Interviewer: A histidine flanked by leucines marks this site on the 4Fe-4S-binding domain of Streptomyces NfuA, an Fe-S cluster biogenesis protein.

The target is: MPWDDEYARGQAARAEELLSALESLPDSAAAARAADTVQTLVGLYGDCLARIVDRLGREEGGADAVRRLAGDELVGHLLLVHGLHPDPVETRVRRALAGLRSQRRLGEDAVELTGISQETARIRLGGTGHGCSSAPRSLEQAVREAVAAAAPEIERVEVEAGTAPNRPPAPLIPVGDLFRRPALTAEQGG

The starting minibinder is: SERVAALLSSAGDPRMRRFMYFLDFLYRYARGGDDDDDDDDDEDEDRLVRRMEFFKDVYLRLKARR

The predicted pose of the binder on its target:
Amino acid sequence: MPWDDEYARGQAARAEELLSALESLPDSAAAARAADTVQTLVGLYGDCLARIVDRLGREEGGADAVRRLAGDELVGHLLLVHGLHPDPVETRVRRALAGLRSQRRLGEDAVELTGISQETARIRLGGTGHGCSSAPRSLEQAVREAVAAAAPEIERVEVEAGTAPNRPPAPLIPVGDLFRRPALTAEQGG
Amino acid sequence: SERVAALLSSAGDPRMRRFMYFLDFLYRYARGGDDDDDDDDDEDEDRLVRRMEFFKDVYLRLKARR
């Protein structure tokens, strides 16, 4: 099919290249007009999509049809970008956090959504870490990215450690006789 | 990724935020999530960040003229 995932990914990659090329245009006014044109067209197609979704949702079975369309990776993200995804924001965030926990092999209590109000998502990082003080920061950043990708409606992510996070140990441990402790890298973070 | 999250969070205008999410989607969809440990991941993300900053700057300049 001309619309299969491989073809669509190729078009997305080409669009990225073309959009980045606008940065390199020597005429900044022309670059600005081209960028404005792209943003305007994307917005217009989003408005068209909004009418389609609205009218379809007024039909019997239409809500189910929209949910099935949202199951397609490309279509689902397009609906999300334009604020038309059929799943509520809380559902989308919980699903994103569940995916993050699975990818990182974390338990259910490691990352929990505690609430969403006024475009703020509140997330608790639970449990005791395994002694790596940099892991909570890496996880916090991954949480912020996962929520931002799943929920354009959320302006703010407040991340709260469930227990006091371990502070880093002294900056440098002398040449290790750490035979019984997991070896820590001498360098903190990257 | 940290810079991307900051750009997404700091775009106060709803239309600009939506366009930032569109750019982020293109980035992720083009790569399919198949191999994340490519040698040029940092360069690719740097290009995405520059793209986001460019469109944000252009949008703000055009809005100020109107």
């Amino acid at each position: 099919m001309p619309w299969d995932d491989e073809y669509a990914r190729g078009q997305a990659a080409r669009a990225e290249e073309l959009l980045s090329a606008l940065e390199s245009l020597p005429d900044s006014a022309a670059a600005a007009r081209a960028a404005d044109t792209v943003q305007t067209l994307v917005g217009l197609y989003g408005d068209c999509l909004a009418r389609i979704v609205d009218r379809l949702g007024r039909e019997e079975g239409g809500a189910d049809a929209v949910r099935r369309l949202a199951g397609d990776e490309l279509v689902g993200h397009l609906l999300l970008v334009h604020g038309l995804h059929p799943d509520p924001v809380e559902t989308r965030v919980r699903r994103a956090l569940a995916g993050l926990r699975s990818q990182r092999r974390l338990g259910e209590d490691a990352v929990e959504l505690t609430g969403i109000s006024q475009e703020t998502a509140r997330i608790r990082l639970g449990g005791t870490g395994h002694g790596c003080s940099s892991a909570p920061r890496s996880l916090e950043q991954a949480v912020r990215e996962a929520v931002a990708a799943a929920a354009p409606e959320i302006e703010r992510v407040e991340v709260e450690a469930g227990t006091a996070p371990n502070r880093p140990p002294a900056p440098l441990i002398p040449v290790g006789d750490l035979f019984r402790r997991p070896a820590l890298t001498a360098e903190q973070g990257g | 990724s940290e810079r991307v999250a900051a750009l997404l969070s700091s775009a106060g205008d709803p239309r600009m935020r939506r366009f930032m999410y569109f750019l982020d989607f293109l980035y992720r969809y083009a790569r399919g999530g198949d191999d994340d440990d490519d040698d040029d991941d940092d360069e690719d993300e740097d290009r995405l960040v520059r793209r986001m900053e460019f469109f944000k700057d252009v949008y703000l300049r055009l809005k100020a003229r109107r």

What are the comparisons based on?

Designer: Structures and binding effects alike come from computation, not measurement.

Interviewer: Do A to L at position 5, F to M at position 19 and Y to H at position 27 make the binder better or worse?

Designer: Better, in the prediction, so this becomes the working design. Leucine rests against target R144 and histidine hydrogen-bonds to target E16, although methionine loses target V38. No single replacement can take the credit.

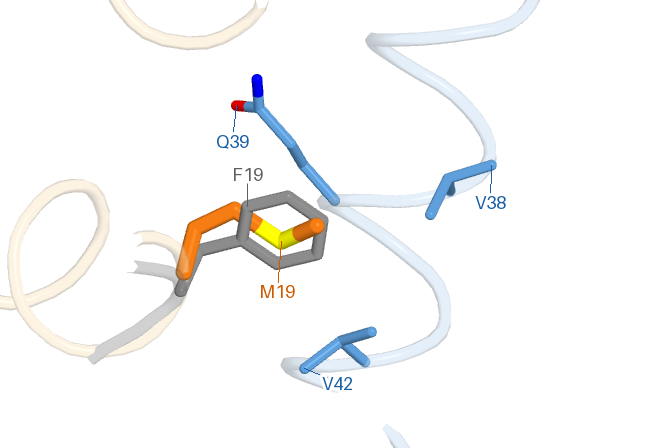
F to M at position 19, old side chain gray and new orange, with target V38, Q39 and V42 in blue. These views use one predicted model apiece and draw its polar contacts as dashes; the text goes by what most predictions agree on, which may be fewer bonds.

Interviewer: R to E at position 15, Y to R at position 29 and L to R at position 62: help or hindrance?

Designer: Neither, as modelled, so the working design stays. Binder R29 gives up target A8 and R9, while the new arginines form salt bridges with target E73 and D36. Charge pairing may offset lost packing.

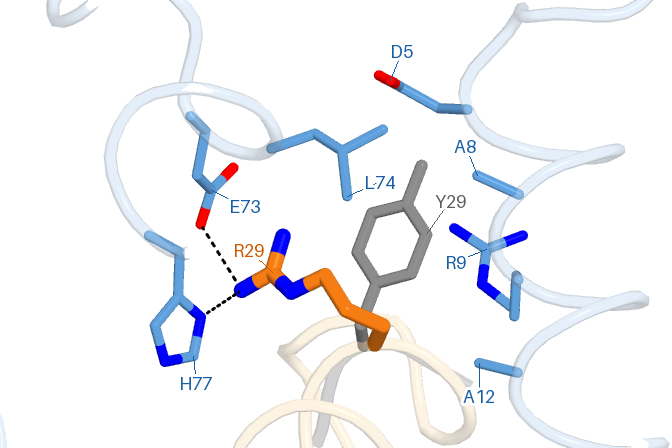
Y to R at position 29, with target A8, R9, E73 and H77.

Interviewer: Assume E to N at position 2, H to K at position 27 and F to L at position 54. Does predicted binding drop?

Designer: Yes, sharply. Binder F54 spans target L22, E23, A31 and A35, whereas leucine reaches only L22, probably leaving that patch underfilled. Position 2 also loses target Q141.

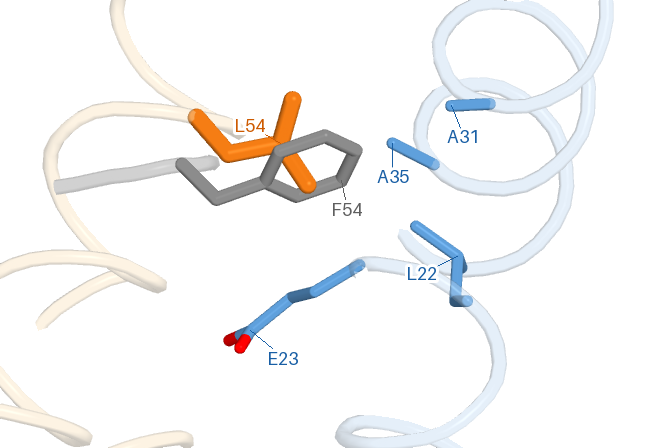
F to L at position 54, with target L22, E23, A31 and A35.

Interviewer: Is the binder better or worse with S to P at position 1, L to K at position 26 and L to F at position 62?

Designer: Far worse, by prediction, with no reliable placement on the target. Binder L26 lies against target A12, A15 and E16, so burying a charge there may be costly, but there are no new contacts to confirm it.

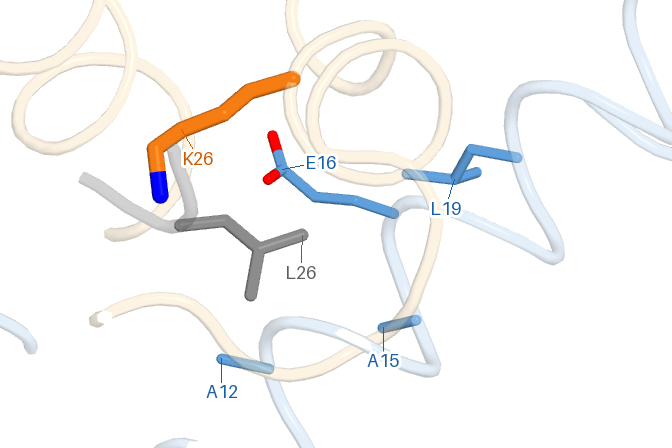
L to K at position 26, overlaid on the earlier pose, with target A12, A15, E16 and L19.

Interviewer: What is your verdict on R to K at position 17, M to F at position 19 and G to A at position 32?

Designer: No real predicted change. Lysine pairs with target E155 and phenylalanine recovers target V38, but neither contact translates into an overall gain.

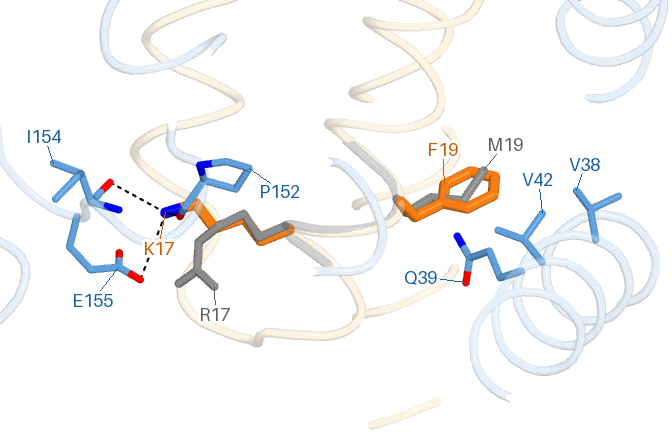
M to F at position 19 and R to K at position 17, with target V38, Q39, P152 and E155.

Interviewer: Suppose R to E at position 15, D to H at position 24 and R to I at position 28. Is binding expected to fall?

Designer: No, it is expected to rise, and this becomes the working design. Isoleucine settles against target H77, which arginine only grazes, and binder F22 and F25 gain target V81. Better nonpolar packing may explain it, though the replacements aren't separated. Binder H24 only brushes target A149, and binder E15 makes no lasting contact.

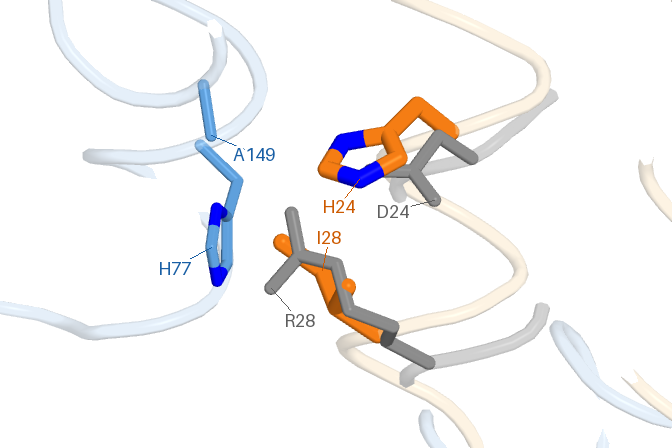
R to I at position 28 and D to H at position 24, with target H77 and A149.

Interviewer: Better or worse with L to Y at position 8, F to Y at position 55 and R to T at position 61?

Designer: Worse, as computed. Binder Y55 hydrogen-bonds to the backbone of target L19 but loses packing against V38 and Q39, so a hydroxyl may suit this largely nonpolar spot poorly. Binder Y8 also gains target A148 while binder Y21 loses it.

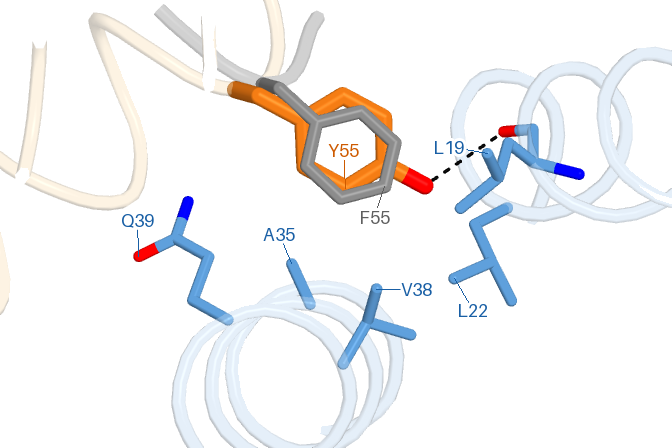
F to Y at position 55, with target L19, A35, V38 and Q39.

Interviewer: Do M to N at position 16, Y to R at position 29 and L to R at position 62 help or hinder?

Designer: Neither, the prediction says. The arginines again pair with target E73 and D36, perhaps compensating for the tyrosine's lost contacts with target D5, A8 and R9.

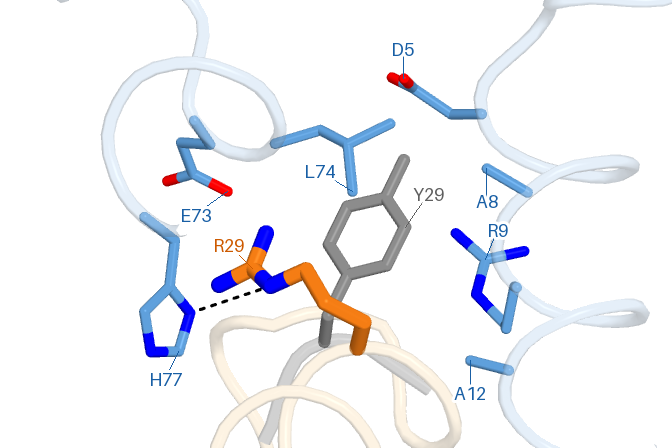
Y to R at position 29, with target D5, A8, R9 and E73.

Interviewer: Given R to Q at position 17, Y to P at position 21 and Y to L at position 59, does predicted binding weaken?

Designer: It does. Proline loses target A148 and A149 and, lacking a backbone amide hydrogen, may disturb the binder's second helix. Glutamine also forfeits a hydrogen bond to the backbone of target P152.

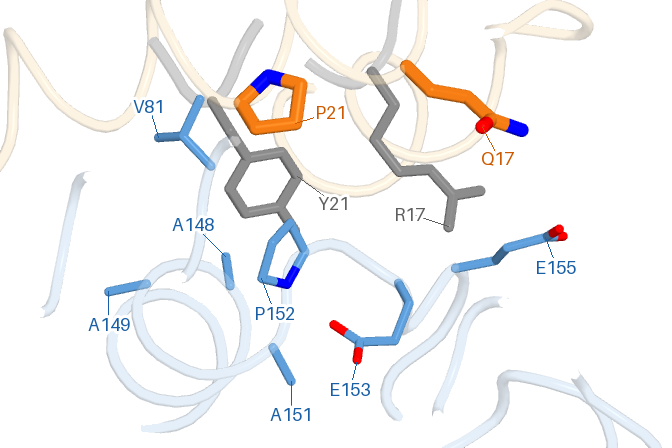
Y to P at position 21 and R to Q at position 17, with target V81, A148, A149 and P152.

Interviewer: Do R to P at position 50, R to K at position 51 and F to L at position 54 give a better or worse binder?

Designer: A worse one, as modelled. Salt bridges to target E23 and E16 disappear, and leucine misses target A31 and A35. Proline may also strain the binder's third helix.

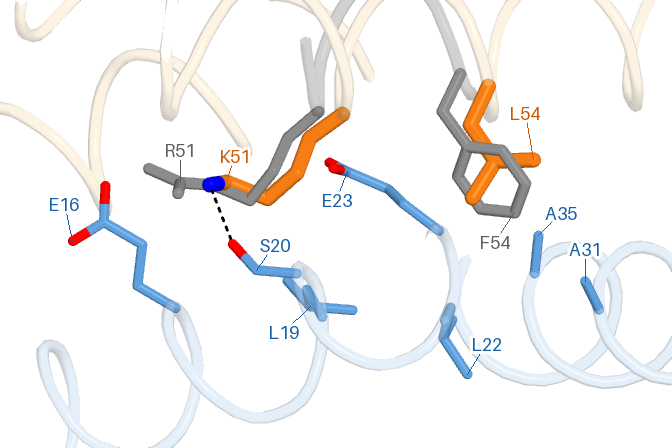
R to K at position 51 and F to L at position 54, with target E16, E23, A31 and A35.

Interviewer: S to A at position 9, G to E at position 32 and D to E at position 46: help or hindrance?

Designer: Neither is predicted. Positions 9 and 46 have no steady partner, and the loop's new glutamate approaches target E73 without evident cost, despite their like charges.

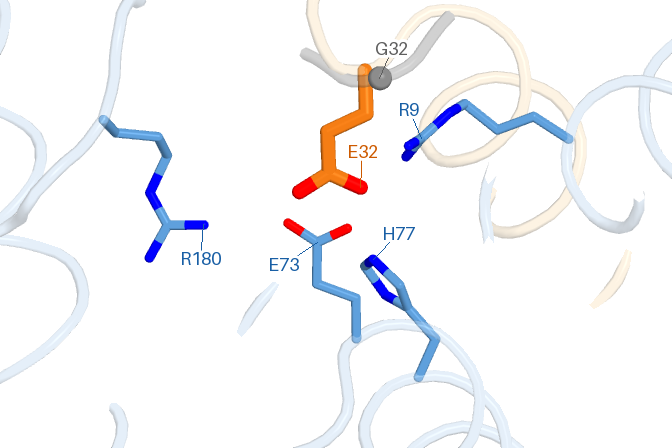
G to E at position 32, with target R9, E73 and H77.

Interviewer: Assume F to G at position 22, R to D at position 51 and L to F at position 62. Does modelled binding drop?

Designer: Yes. Glycine removes the ring covering target V42 and V81. Aspartate loses the salt bridge to target E16 and puts negative charge beside target E23. Either could contribute.

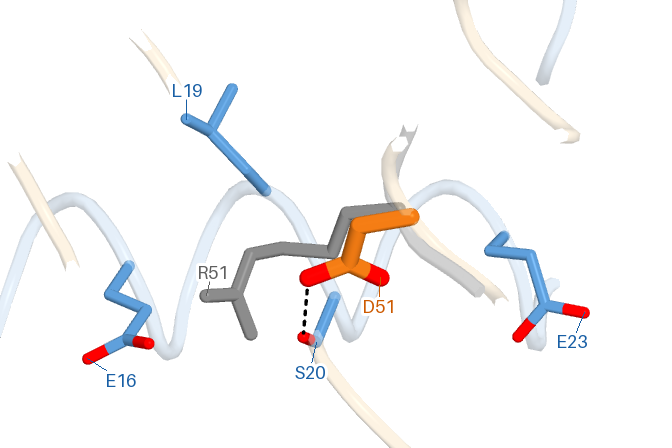
R to D at position 51, with target E16, L19, S20 and E23.

Interviewer: Better or worse with S to G at position 9, R to K at position 18 and H to A at position 27?

Designer: Predicted to be worse. Binder R18 pairs with target D47 and hydrogen-bonds to the backbone of target G43. Lysine keeps the charge but does neither, suggesting that arginine's reach and branched tip matter.

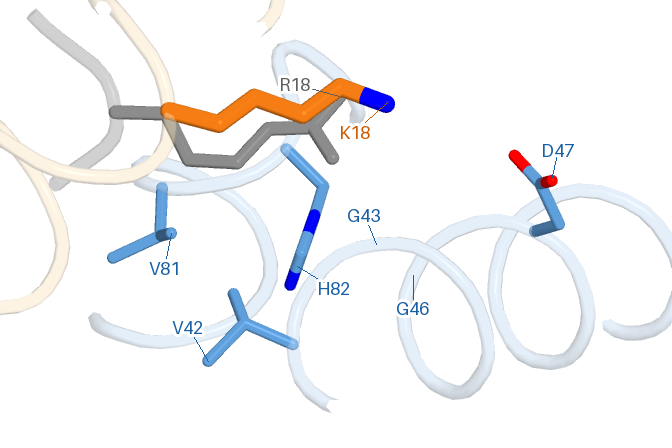
R to K at position 18, with target V42, G43, D47 and H82.

Interviewer: Your verdict on S to W at position 10, A to W at position 30 and L to A at position 62?

Designer: A predicted hindrance. Binder W30 adds contacts with target R9 and E16, but position 62 loses target D36 and binder Y21 loses target A148. The bulky ring may shift the helix.

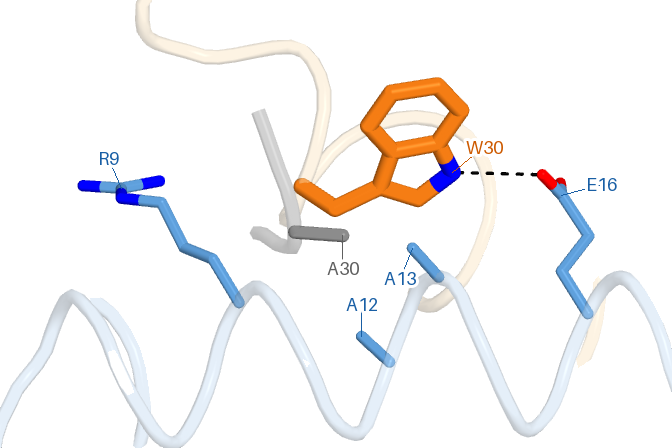
A to W at position 30, with target R9, A12, A13 and E16.

Interviewer: Suppose E to D at position 2, R to K at position 31 and F to V at position 54. Is binding expected to decline?

Designer: Yes. Valine retains only target E23, and lysine loses the salt bridge to target E16. Again, a smaller residue at position 54 seems to cover too little.

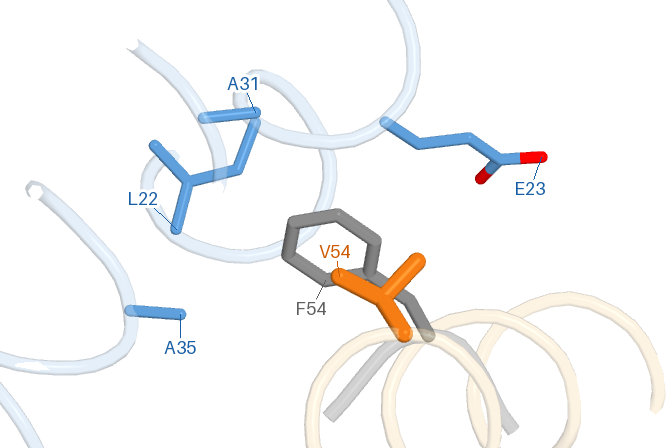
F to V at position 54, with target L22, E23, A31 and A35.

Interviewer: Is the binder better or worse with Y to L at position 29, F to L at position 55 and L to A at position 62?

Designer: Far worse, as computed. Binder L29 reaches only target A12 and L74, binder L55 keeps only target A35, and alanine loses target D36. Shrinking all three probably strips too much packing.

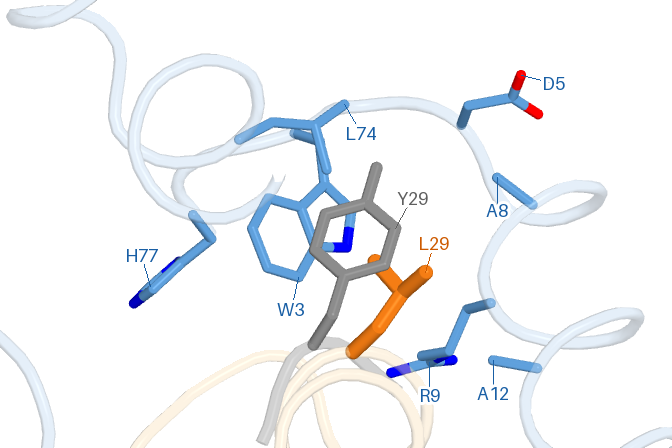
Y to L at position 29, with target D5, R9, A12, L74 and H77.

Interviewer: Do S to A at position 9, M to I at position 19 and G to A at position 32 help or hinder?

Designer: Neither, by prediction. Isoleucine meets target Q39 as methionine does, and the alanines merely skim the target.

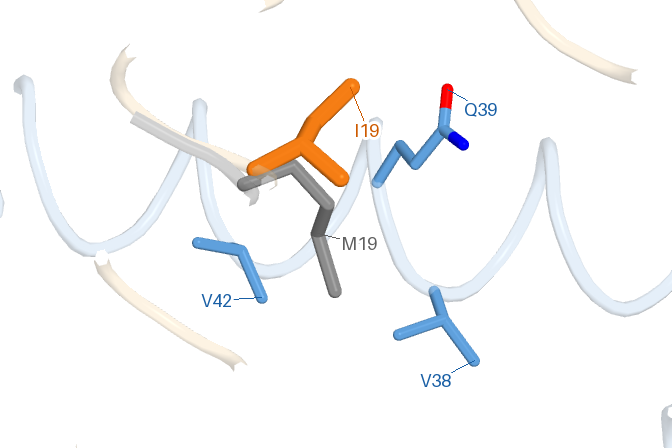
M to I at position 19, with target V38, Q39 and V42.

Interviewer: With I to T at position 28, G to A at position 32 and D to A at position 42, does predicted binding drop?

Designer: No, it stays level. Threonine mostly withdraws from target H77, while the backbone of binder A32 hydrogen-bonds to target R9. That may compensate, or the isoleucine may be dispensable.

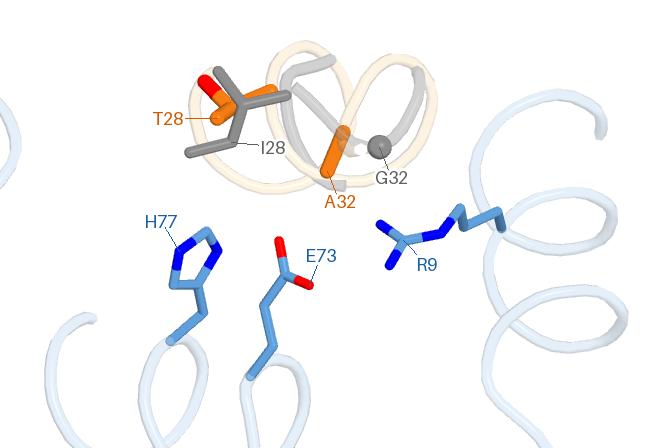
G to A at position 32 and I to T at position 28, with target R9, E73 and H77.

Interviewer: Which design comes out best?

Designer: The working design carrying L5, E15, M19, H24, H27 and I28, predicted to bind far better than the start: SERVLALLSSAGDPEMRRMMYFLHFLHIYARGGDDDDDDDDDEDEDRLVRRMEFFKDVYLRLKARR

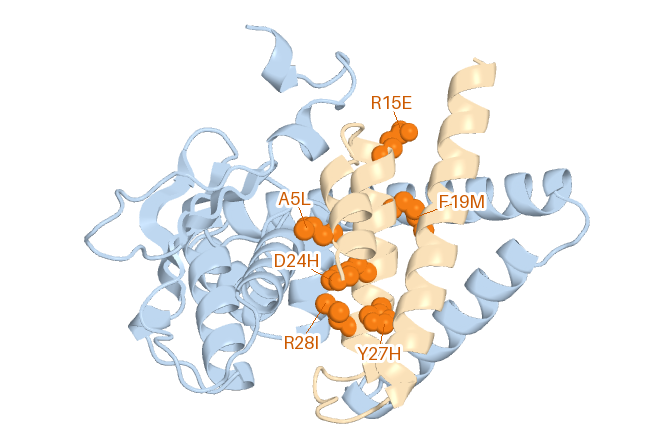
The final complex, target pale blue and binder pale orange, with side chains changed from the start as orange spheres.

Interviewer: What does this target want from a binder?

Designer: Grouped replacements make individual roles an inference, but the predictions favor aromatic rings at binder Y21, F22, F54 and F55 over the target's nonpolar patches, with nonpolar L26 and small A30 against its alanines. Binder F25 also packs there, though it is never varied. They favor arginines at binder positions 18 and 51, facing target D47 and E16.

Binder position 19 accepts several hydrophobic residues, and positions 29 and 62 tolerate arginine together. The predictions argue against shrinking the central rings, putting proline in the contacting helices, or adding positive charge at 26, bulk at 30, negative charge at 51 or a hydroxyl at 55.